# Mutating a nanobody against a Vibrio SgrR domain

The target is the transcriptional regulator SgrR N-terminal HTH domain-containing protein from *Vibrio breoganii*.

Target sequence, possibly a single domain: MKPVKLVRFFARLEPYAVHEENAVLLDEVSELLYTTTCYARTLLSDMQKNGWLHWTPKTGRNQRSILKKLYSEADIRRQIAIDFISQKQFEEALEVLQDNQ

Starting nanobody, numbered sequentially along the chain: QVQLVESVGGLVQPGDSLRLSCAASGPDFSDYTMAWFRQVPGKEREFVSHINVRGVTAYADSVEGRFTISRDSAKRTVYLQMNTLAPEDTAAYYCAAKRIGPGYLEFPSSYSSWGQGTLVTVSS

Modelled complex:
Amino acid sequence: MKPVKLVRFFARLEPYAVHEENAVLLDEVSELLYTTTCYARTLLSDMQKNGWLHWTPKTGRNQRSILKKLYSEADIRRQIAIDFISQKQFEEALEVLQDNQ
Amino acid sequence: QVQLVESVGGLVQPGDSLRLSCAASGPDFSDYTMAWFRQVPGKEREFVSHINVRGVTAYADSVEGRFTISRDSAKRTVYLQMNTLAPEDTAAYYCAAKRIGPGYLEFPSSYSSWGQGTLVTVSS
């Protein structure tokens, strides 16, 4: 998956985490992300593996779990773009910075 | 900045196991995400695994279930245990480090420090 695609999914979640933490149902996340609960679980796992958020799933998808945002969308985009620029991958950096949604 | 030195790799047969280590020198090892990448000549570096400062691990699909990443803060070392090796695992293996922060950790561009690489050859 391209970084910009995962960032687009993260951007849909960011307003939901208004107070840095939120207790969420996986069904609520899947609705925000416009996807299945199975894929929403994959996306949350990928965001956590990249260090963008912390998520501790409860047993079953009908259990609320704590979702904690660790970085803003803007900070994530900026750092990914900086990393691309450091490797002279300017087209990829522009894609991440210019992607508006 | 951290400096990284990988262990000597090896020539092994399919089905064998091999453990790589990567010694880090410099301050603040506990603040780094550590990763392994590999590269076959003529191809781009491929993500293998990473482990963050809290011990959360991730693996490429091609190695999950066979490879295990771990870290030892007292020895300032990250390890890659490679089990059930196959010829397609033949590559130069690189240790990499990134200071804690946001990023896209499957991409080599996210990592600021690199080892010089070590060759692992799996031949039948």

Nothing here is measured: every structure and every effect on binding is a model's prediction.

## Isoleucine 100 to glutamine, glycine 101 to leucine, proline 102 to methionine, phenylalanine 107 to leucine

In the binder's CDR3 loop, Ile100 grazes the target's Tyr71, and Gly101 grazes Asn50 and Tyr71. Pro102 rests on the target's Tyr71, Ile76 and Gln79, and Phe107 on its Pro3 and Phe84.

This variant shows better predicted binding and becomes the running best. Gln100 packs against the target's Gln79, Met102 extends proline's contacts to Gly51 and Asp75, Leu101 touches only lightly, and Leu107 keeps Phe84 but loses Pro3. The binder's Lys98 gains a salt bridge to the target's Asp83, and its Gly103 a backbone hydrogen bond to Asn50. Flexible methionine may fill its site better, though no mutation can take sole credit.

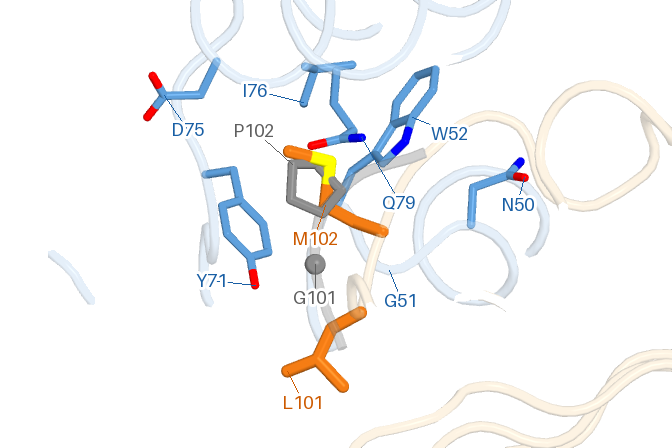
Proline 102 to methionine and glycine 101 to leucine near the target's Asn50, Tyr71, Ile76 and Gln79, with old side chains gray, new ones orange and target residues blue. Dashes in these pictures mark polar contacts in a single prediction; some don't hold up in repeat predictions, and the text doesn't count them.

## Threonine 57 to phenylalanine, alanine 58 to asparagine

Both CDR2 residues meet the target's Lys49, Thr57 faintly and Ala58 more closely.

In this binder, the pair boosts predicted binding, and both mutations are carried forward. Asn58 adds a hydrogen bond to Lys49 that alanine's side chain cannot make, while Phe57 stays peripheral. The binder's Val56 also settles against Lys49, so a better grip on that lysine may explain the gain.

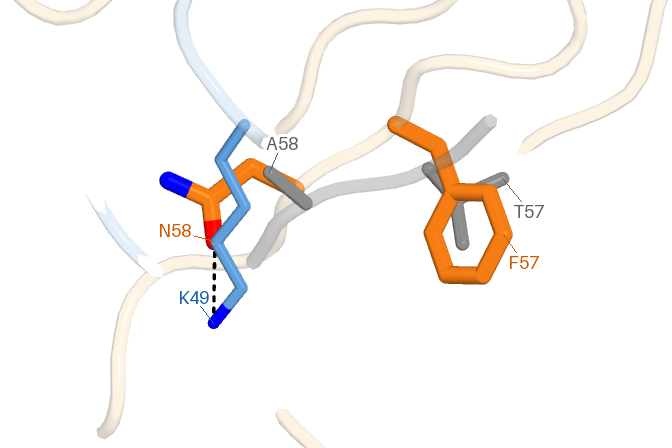
Alanine 58 to asparagine and threonine 57 to phenylalanine beside the target's Lys49.

## Valine 56 to asparagine, glutamine 100 to serine, glycine 103 to histidine, serine 109 to lysine

Val56 leans on the target's Lys49, and Gln100 hydrogen bonds to its Gln79. Gly103's backbone bonds to the target's Asn50 and Trp52, while Ser109 contacts its Gln87 and Gln89.

If these mutations go ahead, the running best is predicted to remain the better binder by far. The variant has no reliable placement on the target. One suspect is histidine, which adds bulk where the binder's backbone comes close to the target.

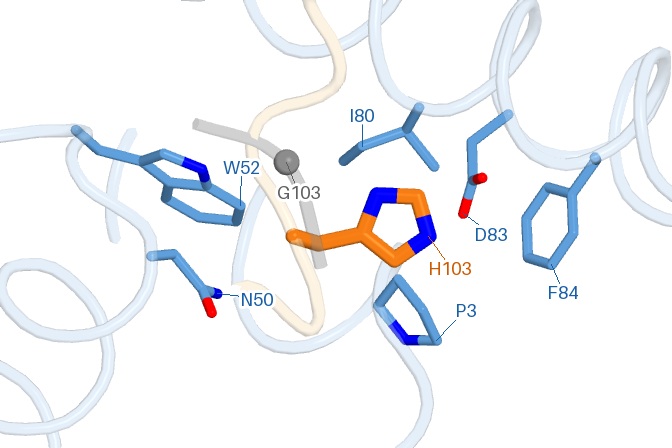
Glycine 103 to histidine, with the target's Asn50, Trp52 and Ile80.

## Arginine 54 to asparagine, methionine 102 to leucine, tyrosine 104 to isoleucine, serine 112 to valine

Arg54 brushes the target's Tyr71, and Ser112 its Gln87. Met102 fills the site around the target's Ile76. Tyr104 lies against the target's Pro3, Leu6 and Ile80 and hydrogen bonds to the backbone of its Met1.

If this set is engineered in, the target is expected to find the binder a much looser partner. No dependable complex emerges. Isoleucine lacks tyrosine's ring and hydroxyl, a plausible cost, though the other mutations may contribute.

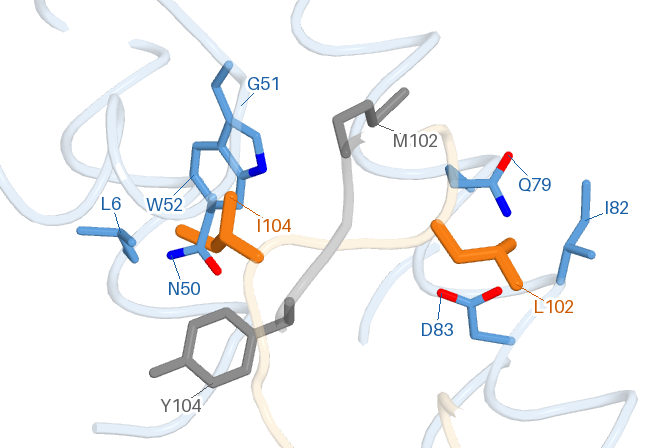
Tyrosine 104 to isoleucine and methionine 102 to leucine, overlaid on the earlier design's pose near the target's Leu6, Trp52 and Gln79.

## Arginine 99 to glutamate

Arg99, in the binder's CDR3, has no lasting contact with the target.

Think of this charge reversal as a predicted upgrade to binding, and the new running best. Glu99 makes no lasting contact either, so contacts don't explain the gain. Longer-range electrostatics or a change in loop shape could be responsible.

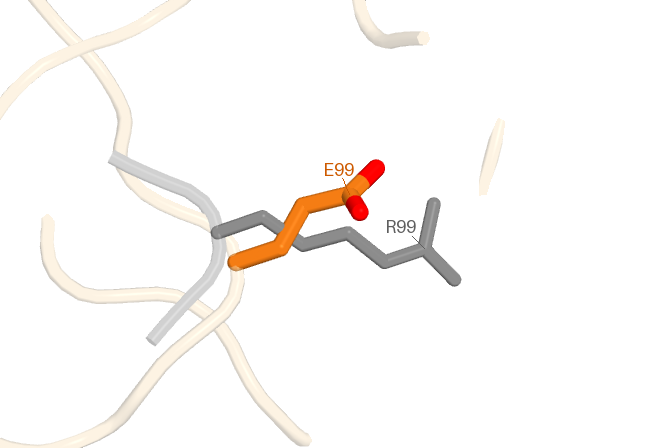
Arginine 99 to glutamate, with no target residue close enough to draw.

## Histidine 50 to glutamate, valine 56 to isoleucine, asparagine 58 to serine, serine 109 to threonine

His50 hydrogen bonds to the backbone of the target's Lys49, while Val56 and Asn58 pack against that lysine. Ser109 rests on the target's Gln87.

This variant shows far poorer predicted binding, and its position on the target is uncertain. The substitutions are mostly conservative, but together they may unsettle the cluster around Lys49. A charged glutamate, for example, cannot donate a hydrogen bond as histidine can.

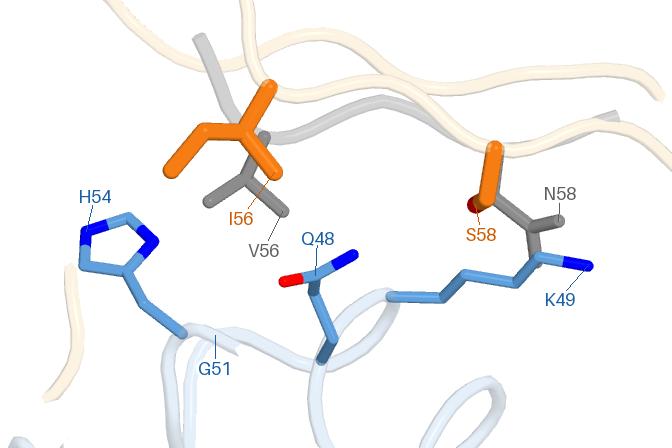
Valine 56 to isoleucine and asparagine 58 to serine, overlaid on the earlier design's pose near the target's Gln48, Lys49 and Gly51.

## Aspartate 28 to threonine, serine 112 to aspartate

Neither the binder's Asp28, in CDR1, nor its Ser112, in CDR3, consistently touches the target.

In this binder, the pair reduces predicted binding and is dropped. The new residues also stay clear of the target, so contacts offer no explanation.

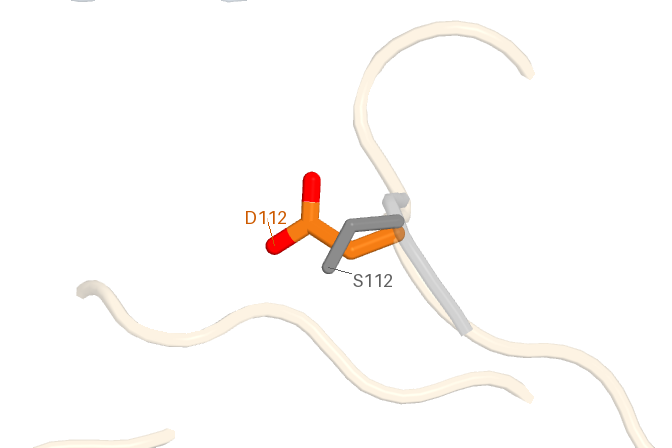
Serine 112 to aspartate, with no target residue within drawing range.

## Histidine 50 to glutamine, phenylalanine 57 to tryptophan

His50 bonds to the backbone of the target's Lys49, which Phe57 only skims.

If both go ahead, the running best is expected to stay the better binder. Gln50 preserves the hydrogen bond, but Trp57 makes no lasting contact and the binder's Val56 slips off Lys49. That lost packing may matter, although other contacts appear, including a bond from the binder's Asn58 to the lysine's backbone.

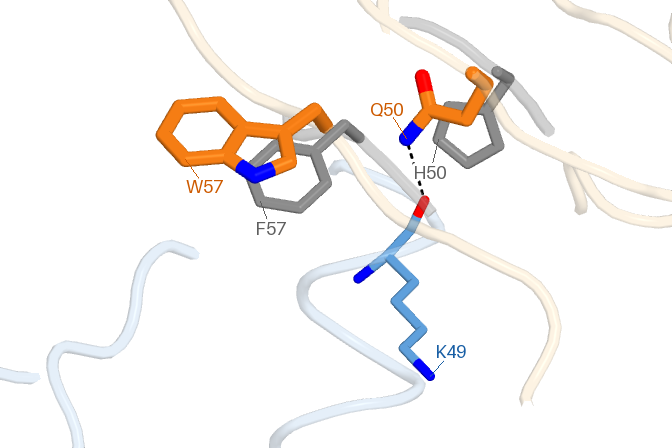
Histidine 50 to glutamine and phenylalanine 57 to tryptophan beside the target's Lys49.

## Glutamine 100 to lysine, tyrosine 104 to lysine, leucine 105 to tyrosine, serine 109 to arginine

These CDR3 residues span the interface. Gln100 meets the target's Gln79, Tyr104 its Pro3, Leu6, Trp52 and Ile80, Leu105 its Asn50, and Ser109 its Gln87.

With all of them engineered in, the target should find the binder a far looser partner, according to the prediction. The model cannot place it convincingly. Putting charged lysine into Tyr104's hydrophobic site is one likely problem.

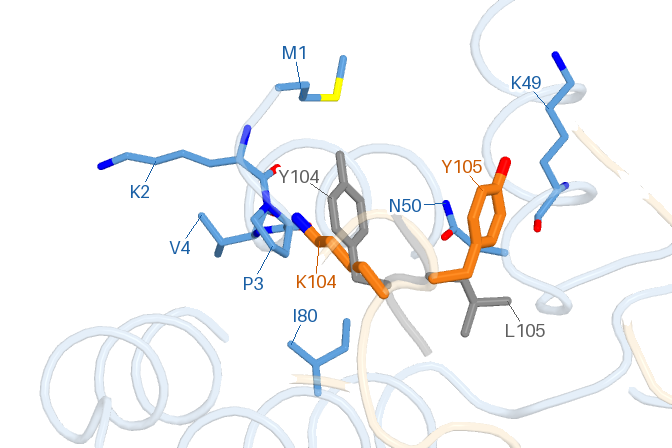
Tyrosine 104 to lysine and leucine 105 to tyrosine, overlaid on the earlier design's pose near the target's Met1, Pro3, Asn50 and Ile80.

## Asparagine 52 to leucine

Asn52 sits in the binder's CDR2 without a persistent target contact.

Think of this mutation as a downgrade to predicted binding. Leu52 brushes the target's Gln48, Lys49 and Gly51, while the binder's Gln100 loses its hydrogen bond to Gln79. Leucine may nudge the binder out of position for little packing in return.

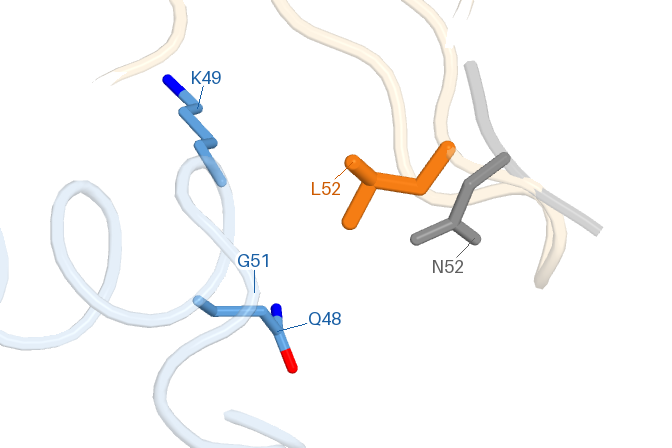
Asparagine 52 to leucine near the target's Gln48, Lys49 and Gly51.

## Glycine 103 to tyrosine, tyrosine 104 to tryptophan, serine 110 to histidine, tyrosine 111 to alanine

Gly103 bonds to the target's Asn50 and Trp52, and Tyr104 occupies the neighboring hydrophobic site. Ser110 and Tyr111 lightly touch the target's Asp83 and Gln87, respectively.

This variant shows much poorer computed binding, with no trustworthy complex. Larger side chains at both 103 and 104 may crowd a close-fitting stretch of CDR3.

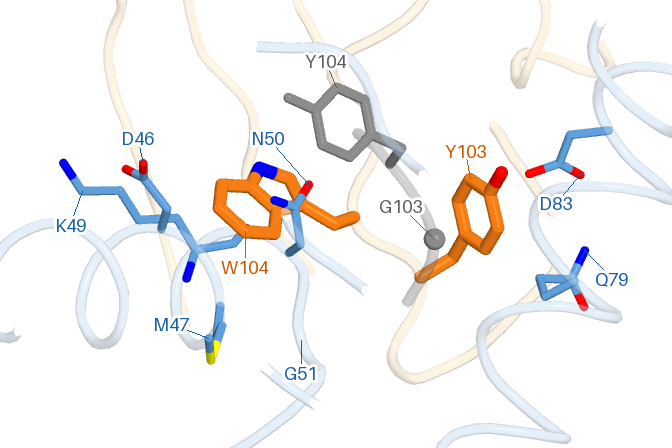
Tyrosine 104 to tryptophan and glycine 103 to tyrosine, overlaid on the earlier design's pose near the target's Asn50, Gly51 and Gln79.

## Lysine 98 to arginine, glutamine 100 to valine, leucine 105 to alanine, serine 109 to glycine

Lys98 forms the salt bridge with the target's Asp83. Gln100, Leu105 and Ser109 contact the target's Gln79, Asn50 and Gln87, respectively.

In this binder, the combination sharply reduces predicted binding and leaves the docking uncertain. Arginine keeps the charge, but valine cannot make glutamine's hydrogen bond, and alanine and glycine offer less to pack with. These losses probably add up.

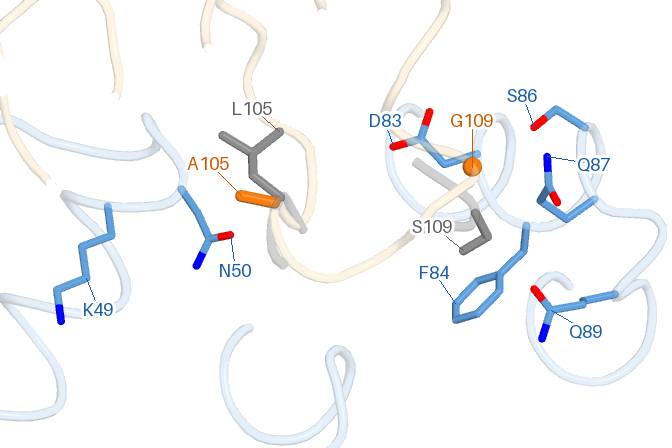
Serine 109 to glycine and leucine 105 to alanine, with the target's Asn50, Asp83 and Gln87.

## Arginine 54 to serine

In the running best, CDR2's Arg54 makes no sustained target contact.

If this mutation goes ahead, the running best is predicted to keep its lead. Ser54 makes no sustained contact either, but the binder's Val56 loses the target's Lys49, and its Gln100 loses the hydrogen bond to Gln79. Arginine may support the interface indirectly.

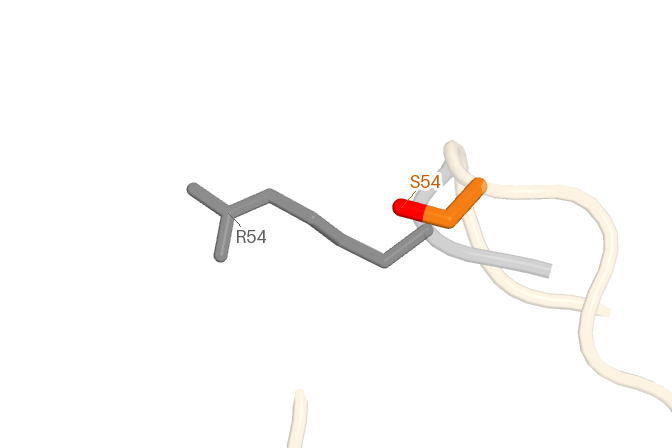
Arginine 54 to serine, with no target residue near enough to show.

## Valine 56 to asparagine, leucine 105 to arginine

Val56 nestles against the target's Lys49 and Gly51. Leu105 lies against the target's Asn50 and bonds to it through its own backbone.

If the pair is engineered in, the target is expected to find a much looser partner, one the model cannot dock reliably. Both mutations put polar groups where nonpolar side chains cover this stretch of the target, and either could be responsible.

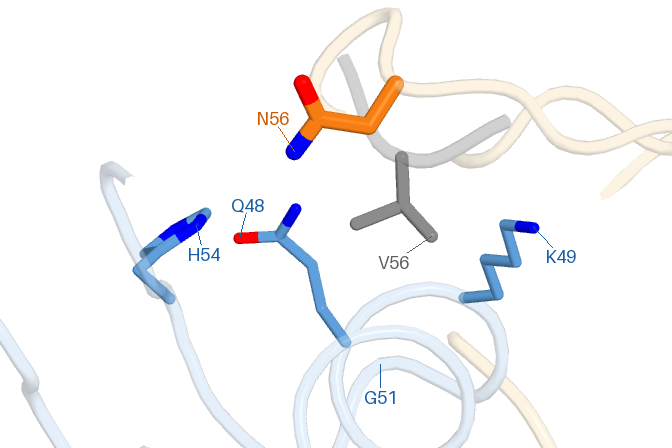
Valine 56 to asparagine, overlaid on the earlier design's pose near the target's Gln48, Lys49 and Gly51.

## Tyrosine 104 to tryptophan, serine 110 to aspartate

Tyr104 fills its hydrophobic site and bonds to the backbone of the target's Met1. Ser110 just reaches the target's Asp83.

Think of this pair as a large predicted downgrade to binding, with no credible binding geometry. Tryptophan is bulkier than tyrosine and lacks its hydroxyl, while Asp110 may repel the target's Asp83. The two effects cannot be separated here.

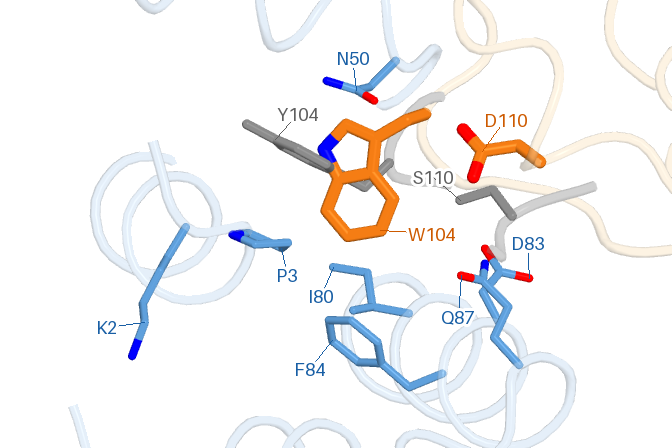
Tyrosine 104 to tryptophan and serine 110 to aspartate, with the target's Pro3, Ile80 and Asp83.

## Valine 56 to phenylalanine, glutamine 100 to phenylalanine

Val56 contacts the target's Lys49 and Gly51, while Gln100 packs against and hydrogen bonds to its Gln79.

This variant shows poorer predicted binding. Phe56 lies on the target's Gln48 and Leu70 instead, and Phe100 meets Tyr71 and Gln79 without the hydrogen bond. The new aromatic packing apparently does not repay what is lost.

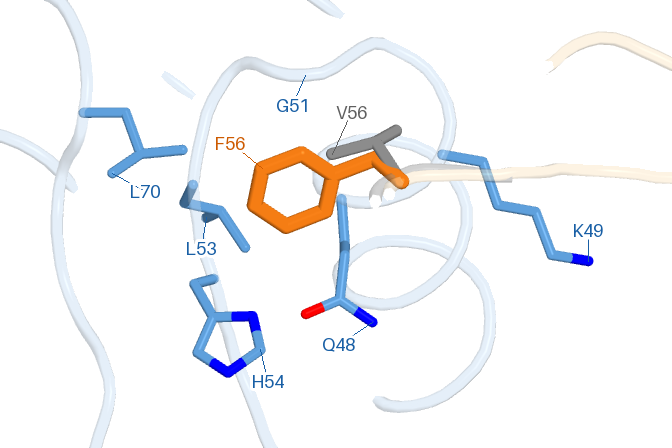
Valine 56 to phenylalanine near the target's Gln48, Lys49 and Leu70.

## What this target wants from a binder

The best design combines Phe57, Asn58, Glu99, Gln100, Leu101, Met102 and Leu107. It is predicted to bind far better than the starting nanobody, with a confidently modelled interface.

Final sequence: QVQLVESVGGLVQPGDSLRLSCAASGPDFSDYTMAWFRQVPGKEREFVSHINVRGVFNYADSVEGRFTISRDSAKRTVYLQMNTLAPEDTAAYYCAAKEQLMGYLELPSSYSSWGQGTLVTVSS

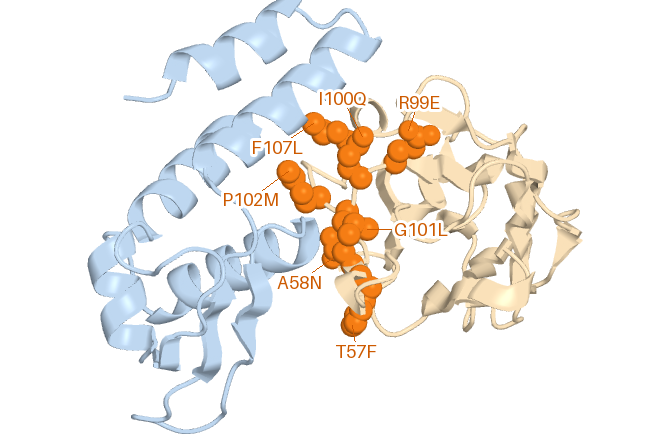
The whole final complex, with the target pale blue, the binder pale orange and side chains that differ from the start as orange spheres.

The predictions favor a CDR3 with glycine at 103, its backbone bonded to the target's Asn50 and Trp52, and tyrosine at 104, bonded to Met1 and packed among Pro3, Leu6, Trp52 and Ile80. Around them, the binder's nonpolar Met102, Leu105 and Leu107 cover the target's Ile76, Asn50 and Phe84, respectively. Polar contacts complete the fit: the binder's Lys98 pairs with Asp83, its Gln100 with Gln79, and its small Ser109 with Gln87.

In CDR2, the predictions favor surrounding the target's Lys49 with a hydrogen-bonding histidine at 50, a compact valine at 56 and asparagine at 58. Away from direct contact, they prefer the binder's Glu99, Asn52 and Arg54 to the alternatives tried, each tested alone.

They argue against added bulk at the binder's 103, replacing its Tyr104, polar substitutions at 56 or 105, and giving up Gln100's hydrogen bond. These warnings come mostly from combined mutations, so the blame for any one position remains an inference.